Student: Which surface of the target does this binder cover?

Tutor: It lies across a patch of strands and the neighbouring helices and loops of a bacterial RelE/StbE family mRNA interferase toxin. All structures and outcomes here are computed, and none is confirmed by experiment.

Student: The target sequence is MFQLYTTPTFERKLKTFLKRHPELKEEVKKKLNFLITNPFSSQLRVHKLSGKLRNEWALWLTYEYRILFLIESNKIFLTNIGSHDEIY

The starting minibinder, 69 residues long, is NEEEKKILKKLIKFFSKKANKYNKKAAKALIKYHETGDKKYKKASEAYDAIEESYEKQFEIAEEKLKAL

Structure prediction before any mutation:
């Protein structure tokens, strides 16, 4: 069972994102629920990011939008949300 | 005009890269806090988040200006 944490950056970006894309609110809720039950579910289309942070992952929210998170033990830290060009 | 749009696009890219850099630093420090319980990492994470927020606001301002052109 995973515990879900957020960062202040994620909270601010989520608020802005949902103001810009209110139609995606339910999809965000659905994906986050899948994430805490099974972060590697095929429904999430997660992939591991190569880069400076170990265990950084991205899930597909839509074709254009991603949610970034880190996994450490049974904890998931939501760190970013936005388009591919904005967050990578 | 085209020069102003070009400058704004460069600023947007710069602020986005900086915001992402400090977001990653904040996340790394936060994980260290959760691993160790040492509050110095929590304070470091908060400091990095403040820097990230400053770049995020500058990114948003530049985006709004570009959109208005």
């Amino acid at each position: 069972m995973f515990q879900l944490y957020t960062t202040p950056t994620f909270e601010r970006k989520l608020k802005t994102f949902l103001k810009r894309h209110p139609e995606l609110k339910e999809e965000v809720k659905k994906k986050l629920n899948f994430l805490i039950t099974n972060p590697f579910s095929s429904q999430l289309r997660v992939h591991k990011l190569s880069g400076k942070l170990r265990n950084e992952w991205a899930l597909w929210l839509t074709y254009e939008y991603r949610i970034l998170f880190l996994i450490e033990s049974n904890k998931i830290f939501l760190t970013n949300i936005g388009s591919h060009d904005e967050i990578y | 005009n085209e020069e102003e749009k070009k400058i704004l696009k460069k600023l947007i890219k710069f602020f986005s890269k900086k915001a992402n850099k400090y977001n990653k630093k904040a996340a790394k420090a936060l994980i260290k806090y959760h691993e160790t319980g040492d509050k110095k990492y929590k304070k470091a994470s908060e400091a990095y988040d403040a820097i990230e927020e400053s770049y995020e606001k500058q990114f948003e301002i530049a985006e709004e200006k570009l959109k208005a052109l």

What does the binder edit pair N20->K + E56->D do?

Tutor: Binder N20 hydrogen-bonds to the backbone of target E86 and I87, and binder E56 forms a salt bridge with target R12. The candidate comes out level in the prediction, so the start remains the incumbent, our best design so far. The lysine bonds to the backbone of target D85, and the aspartate pairs with target R12 and K13. Binder S16 loses its hydrogen bond, so gains and losses may cancel.

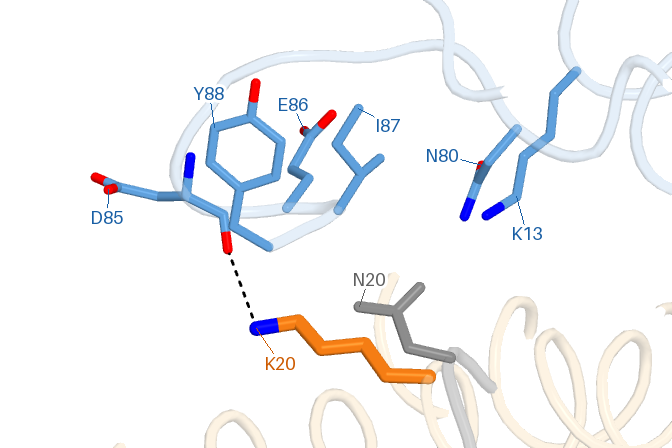
N20->K is shown near target D85, E86 and I87, with the old side chain gray, the new one orange and target residues blue. The close-ups each come from a single predicted structure, whose polar contacts are dashed; some don't hold up in repeat predictions, and the text doesn't count them.

Student: What about N23->R + D49->E?

Tutor: Binder N23 touches target T9 and bonds to the T79 backbone, while binder D49 engages target P8, T9 and R12. The pair is predicted to impair binding. Arginine gains a salt bridge with target E56, but the glutamate lacks the R12 bridge, and binder S16 and N20 lose their bonds to target E86. The longer side chains may disturb the fit nearby.

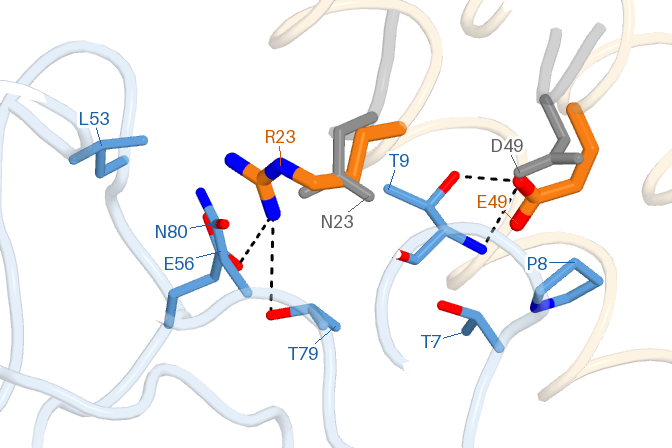
N23->R + D49->E is shown with target P8, T9, E56 and T79.

Student: And N23->L + E56->L?

Tutor: These replace the polar groups that meet the target's T79 backbone and R12. The candidate comes out far behind in the prediction, with no reliable placement. Leucine side chains form neither hydrogen bonds nor salt bridges, a plausible cause, though neither edit is isolated.

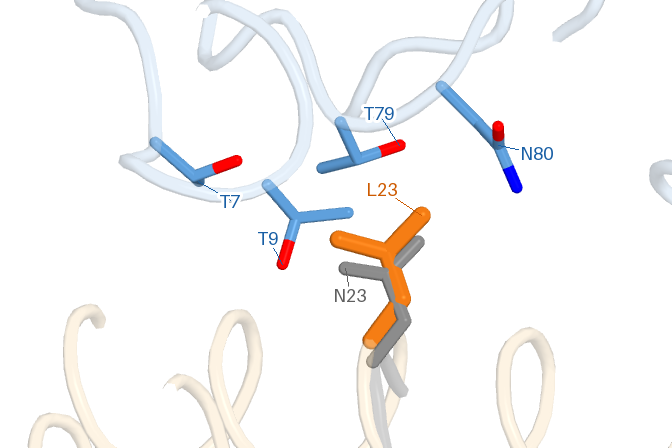
N23->L is overlaid on the earlier pose beside target T9, T79 and N80.

Student: How does N20->I + H34->V fare?

Tutor: Binder N20 bonds to the backbone near the target's C-terminus, and binder H34 rests against target Y5 and F77. Predicted binding is greatly impaired, and the arrangement becomes uncertain. Losing the amide, the ring or both could be responsible.

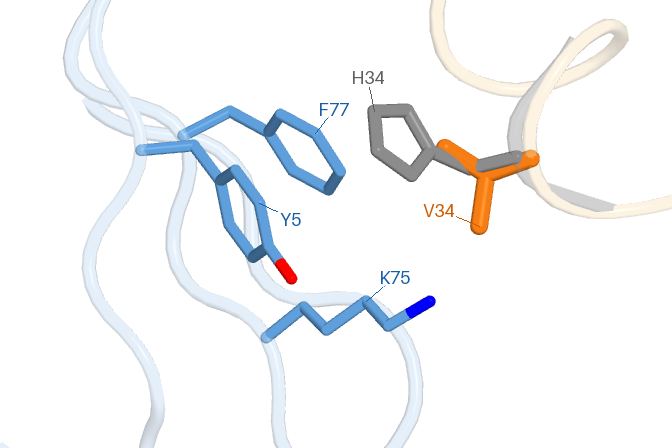
H34->V is overlaid on the earlier pose beside target Y5, K75 and F77.

Student: What happens with K28->R + A29->Y?

Tutor: Binder K28 leans on target L53, while binder A29 has no consistent target contact. This candidate comes out ahead in the prediction and becomes the incumbent. Arginine still touches L53, tyrosine finds no steady partner, and binder D49 loses a bond to the target's T9 backbone. The contacts don't explain the gain.

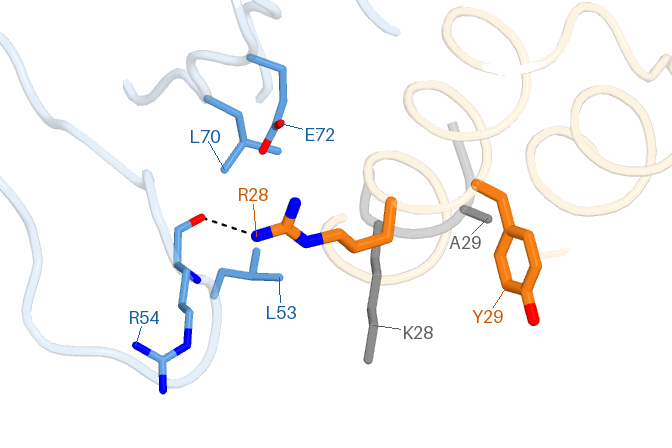
K28->R + A29->Y is shown with target L53, R54, L70 and E72.

Student: And I31->V + H34->W?

Tutor: Binder I31 sits against target L70, E72 and F77, next to where binder H34 meets target Y5 and F77. The pair falls far behind in the prediction. Valine loses L70, while tryptophan still touches both aromatic rings. The smaller valine or the bulkier tryptophan may fit poorly, but this candidate cannot tell us which.

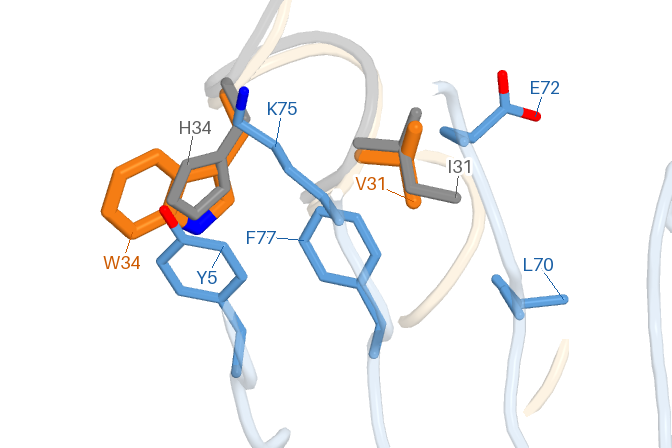
I31->V + H34->W is shown with target Y5, L70, E72 and F77.

Student: What about I31->V + E56->D?

Tutor: Binder I31 has those same strand contacts, and binder E56 pairs with target R12. This combination is predicted to improve binding, and both edits carry forward. Valine again loses L70, while aspartate keeps the salt bridge and also lies against R12, although binder E53 loses its own bridge there. The shorter acid may suit R12 better, and tryptophan now looks the likelier cause of the previous setback.

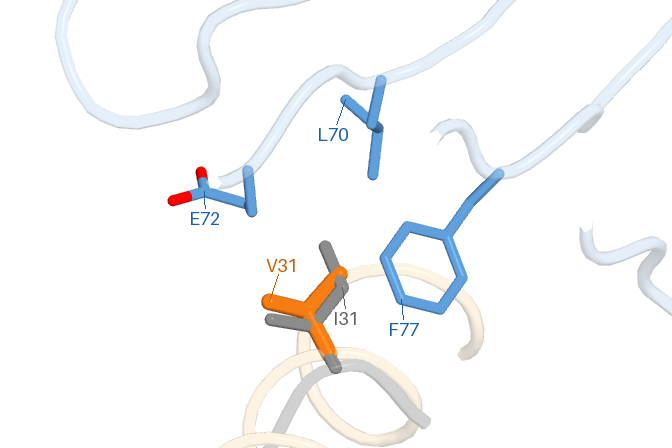
I31->V is shown with target L70, E72 and F77.

Student: What does E52->D + E53->K do?

Tutor: Binder E52 touches and hydrogen-bonds to target T9 and pairs with target R12, which binder E53 also touches. The candidate comes out behind in the prediction. Aspartate keeps the polar links but loses the packing against T9, and lysine puts a positive charge beside R12. Either could outweigh the bridge that binder D49 gains to R12.

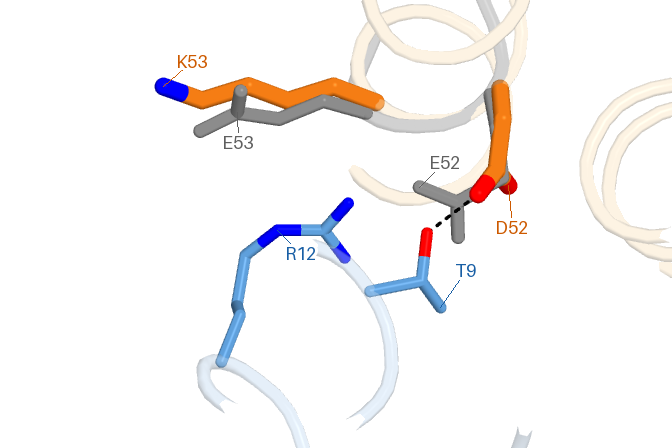
E52->D + E53->K is shown with target T9 and R12.

Student: And H34->W alone?

Tutor: The histidine lies against target Y5 and F77. Replacing it is predicted to impair binding severely, and no dependable pose emerges. Here the edit is isolated, suggesting that an aromatic ring is not enough and that tryptophan is too large for this site.

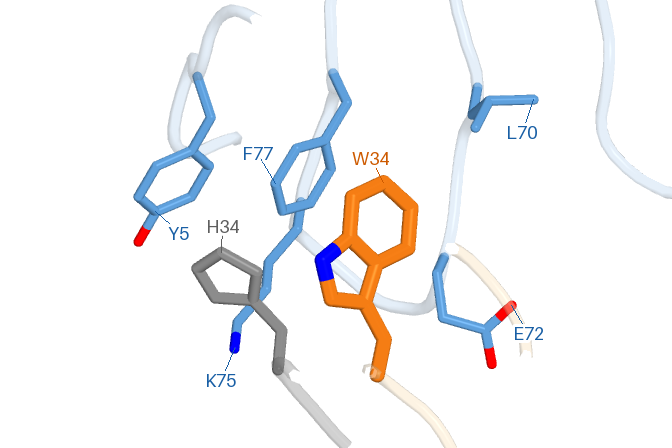
H34->W is shown with target Y5, K75 and F77.

Student: How about S16->L?

Tutor: Binder S16 hydrogen-bonds to the backbone of target E86. Predicted binding is essentially unchanged, so serine stays. Leucine rests against E86 instead, apparently trading a hydrogen bond for packing of similar worth.

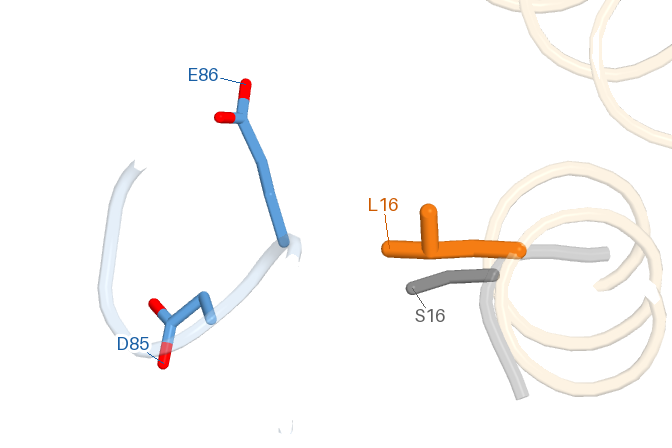
S16->L is shown with target D85 and E86.

Student: What comes of N23->Q + E35->T?

Tutor: Binder N23 meets target T9 and the T79 backbone, while binder E35 sits near the similarly negative target E72. The candidate comes out ahead in the prediction and takes over as incumbent. Glutamine lies against target T79 and N80, threonine touches E72, and binder A27 reaches T79. Binder D49 gains bonds to target T7 and T9, while binder E52 loses its polar links to T9 and R12. Relief of charge repulsion plausibly helps, but either edit could contribute.

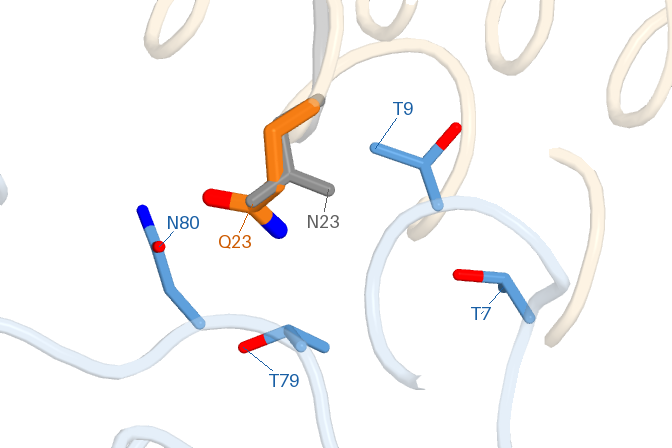
N23->Q is shown with target T7, T9, T79 and N80.

Student: And V31->S + K57->E?

Tutor: Binder V31 touches target E72 and F77, and binder K57 lies against target R12 despite their shared positive charge. The pair is predicted to impair binding greatly, leaving the binder without a trustworthy position. Glutamate ought to complement R12, so I suspect the loss of nonpolar surface at 31, though the edits are not separated.

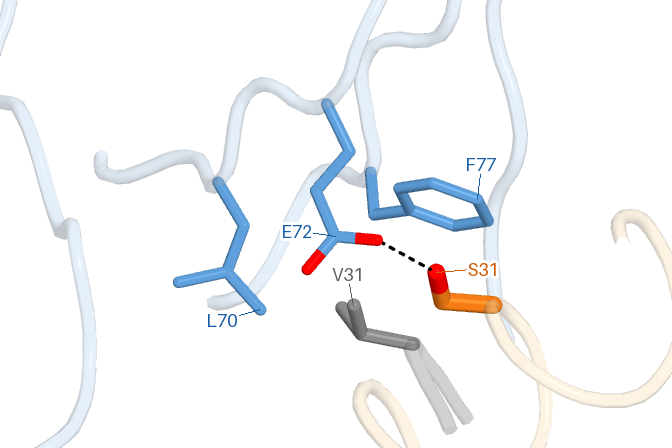
V31->S is shown with target L70, E72 and F77.

Student: What about E52->A?

Tutor: In the incumbent, binder E52 touches target T9 and forms a salt bridge with target K13. Alanine is predicted to improve binding and is kept. It still touches T9, and binder Q23 now hydrogen-bonds to K13 and the target's T79 backbone. Trimming the glutamate may free K13 for the glutamine, so a salt bridge is not always worth preserving.

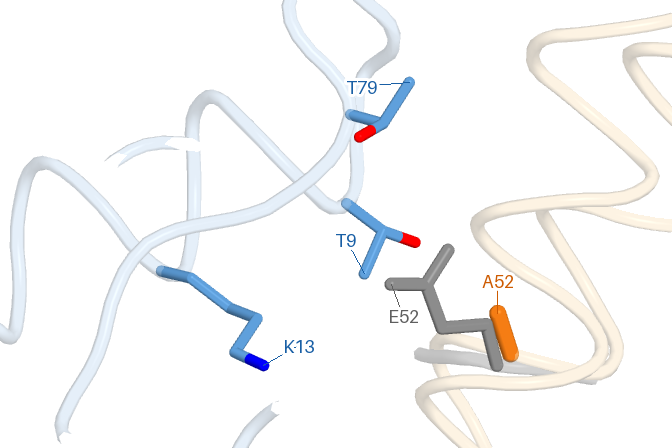
E52->A is shown with target T9, K13 and T79.

Student: How does H34->E + A52->H do?

Tutor: Binder H34 now contacts target Y5, K75 and F77, and binder A52 sits against target T9. The candidate lands far behind in the prediction, with its docking unresolved. Glutamate may be a poor partner for the aromatic patch, histidine may crowd T9, or both.

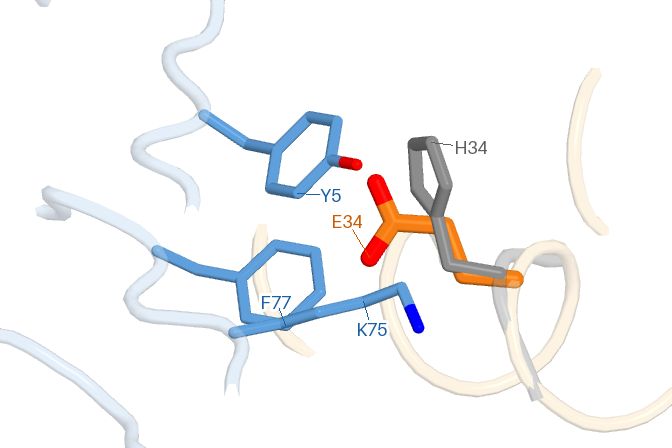
H34->E is overlaid on the earlier pose beside target Y5, K75 and F77.

Student: And L30->P + E60->H?

Tutor: Binder L30 rests on target F77, and binder E60 pairs with target R12. Predicted binding is sharply impaired. The binder adopts a different pose, where proline only grazes target T6 and histidine brushes target R54 and I87. Proline lacks the backbone hydrogen that a helix needs and probably distorts the first helix, while the lost salt bridge may add to the cost.

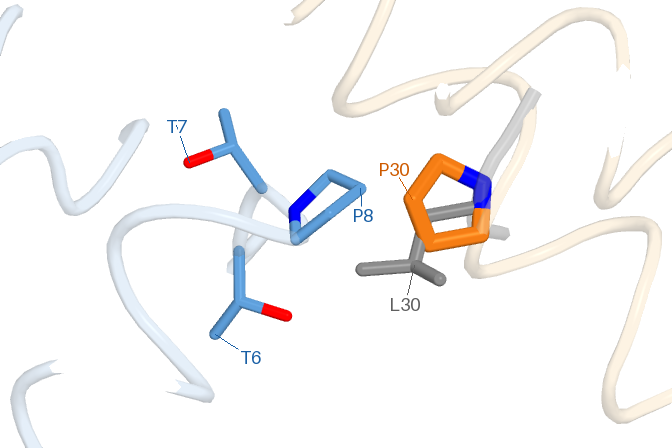
L30->P is shown near target T6, T7 and P8, with the old binder overlaid on the new pose.

Student: What happens with H34->N + E53->L?

Tutor: Binder H34 meets target Y5, K75 and F77, and binder E53 bonds to target T9 through its own backbone. This one comes out behind in the prediction. Leucine keeps the backbone bond and touches target R12, while asparagine keeps Y5 and F77 but loses K75. A small amide may cover that patch less well than a ring, though removing an acid near R12 could also matter.

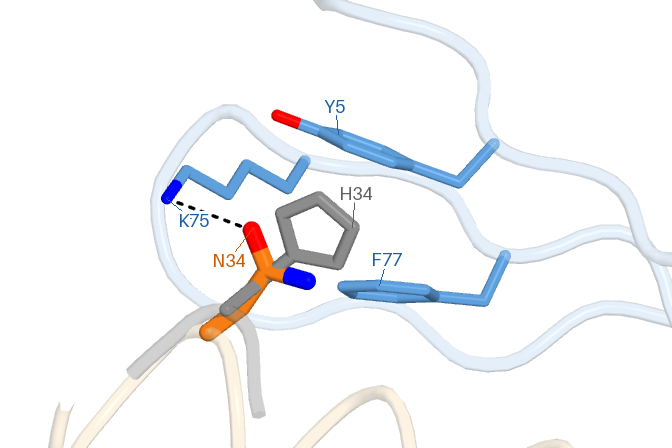
H34->N is shown with target Y5, K75 and F77.

Student: And N20->E + H34->E?

Tutor: Binder N20 hydrogen-bonds to target N80 and the E86 backbone, and binder H34 occupies the aromatic patch. Together the edits are predicted to impair binding heavily. Binder E20 loses those bonds and sits near the negative target E56. Binder E34 keeps the histidine's neighbours, but binder A27 and T35 lose their contacts. Repulsion at 20 and poorer ring packing at 34 are both plausible.

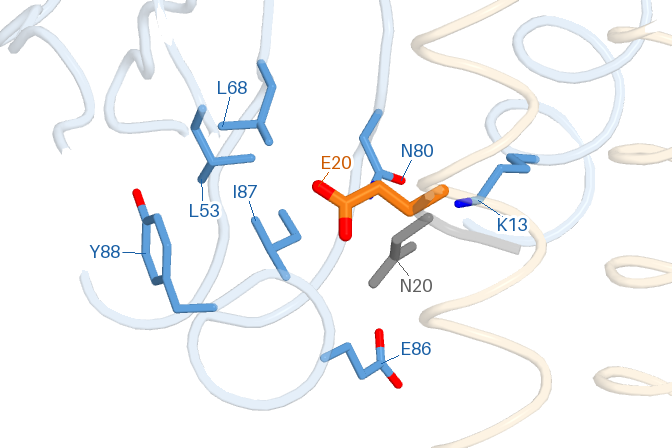
N20->E is shown with target K13, N80, E86 and I87.

Student: Which design is best overall?

Tutor: It is the incumbent carrying K28->R + A29->Y + I31->V + E56->D + N23->Q + E35->T + E52->A. It comes out far ahead of the start in the prediction, with a confidently modelled interface.

Its sequence is NEEEKKILKKLIKFFSKKANKYQKKAARYLVKYHTTGDKKYKKASEAYDAIAESYDKQFEIAEEKLKAL

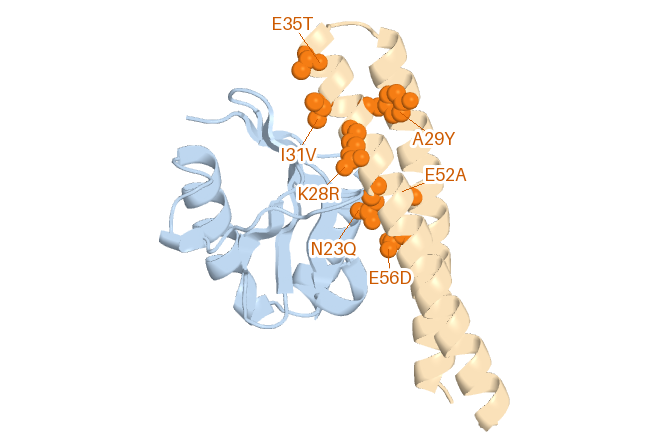
The whole final complex shows the target in pale blue, the binder in pale orange and side chains that differ from the start as orange spheres.

Student: So what does this target want from a binder?

Tutor: On the binder's first helix, the predictions favor nonpolar L30 and V31 against target F77, with V31 also reaching target L70, and histidine at 34 against target Y5, K75 and F77. Every candidate replacing that histidine falls behind, though only tryptophan is tested alone. They also favor neutral amides at binder 20 and 23, bonding to the backbone of target E86 and T79, and an uncharged residue at 35 beside target E72.

On the second helix, they favor binder D49 bonding to target T7 and T9, a small alanine at 52 against T9, and acids at 56 and 60 for target R12. With the caution that paired edits share their outcomes, they argue against proline within the first helix, serine at 31, glutamate at 20, and replacing the hydrogen-bonding amides with nonpolar side chains.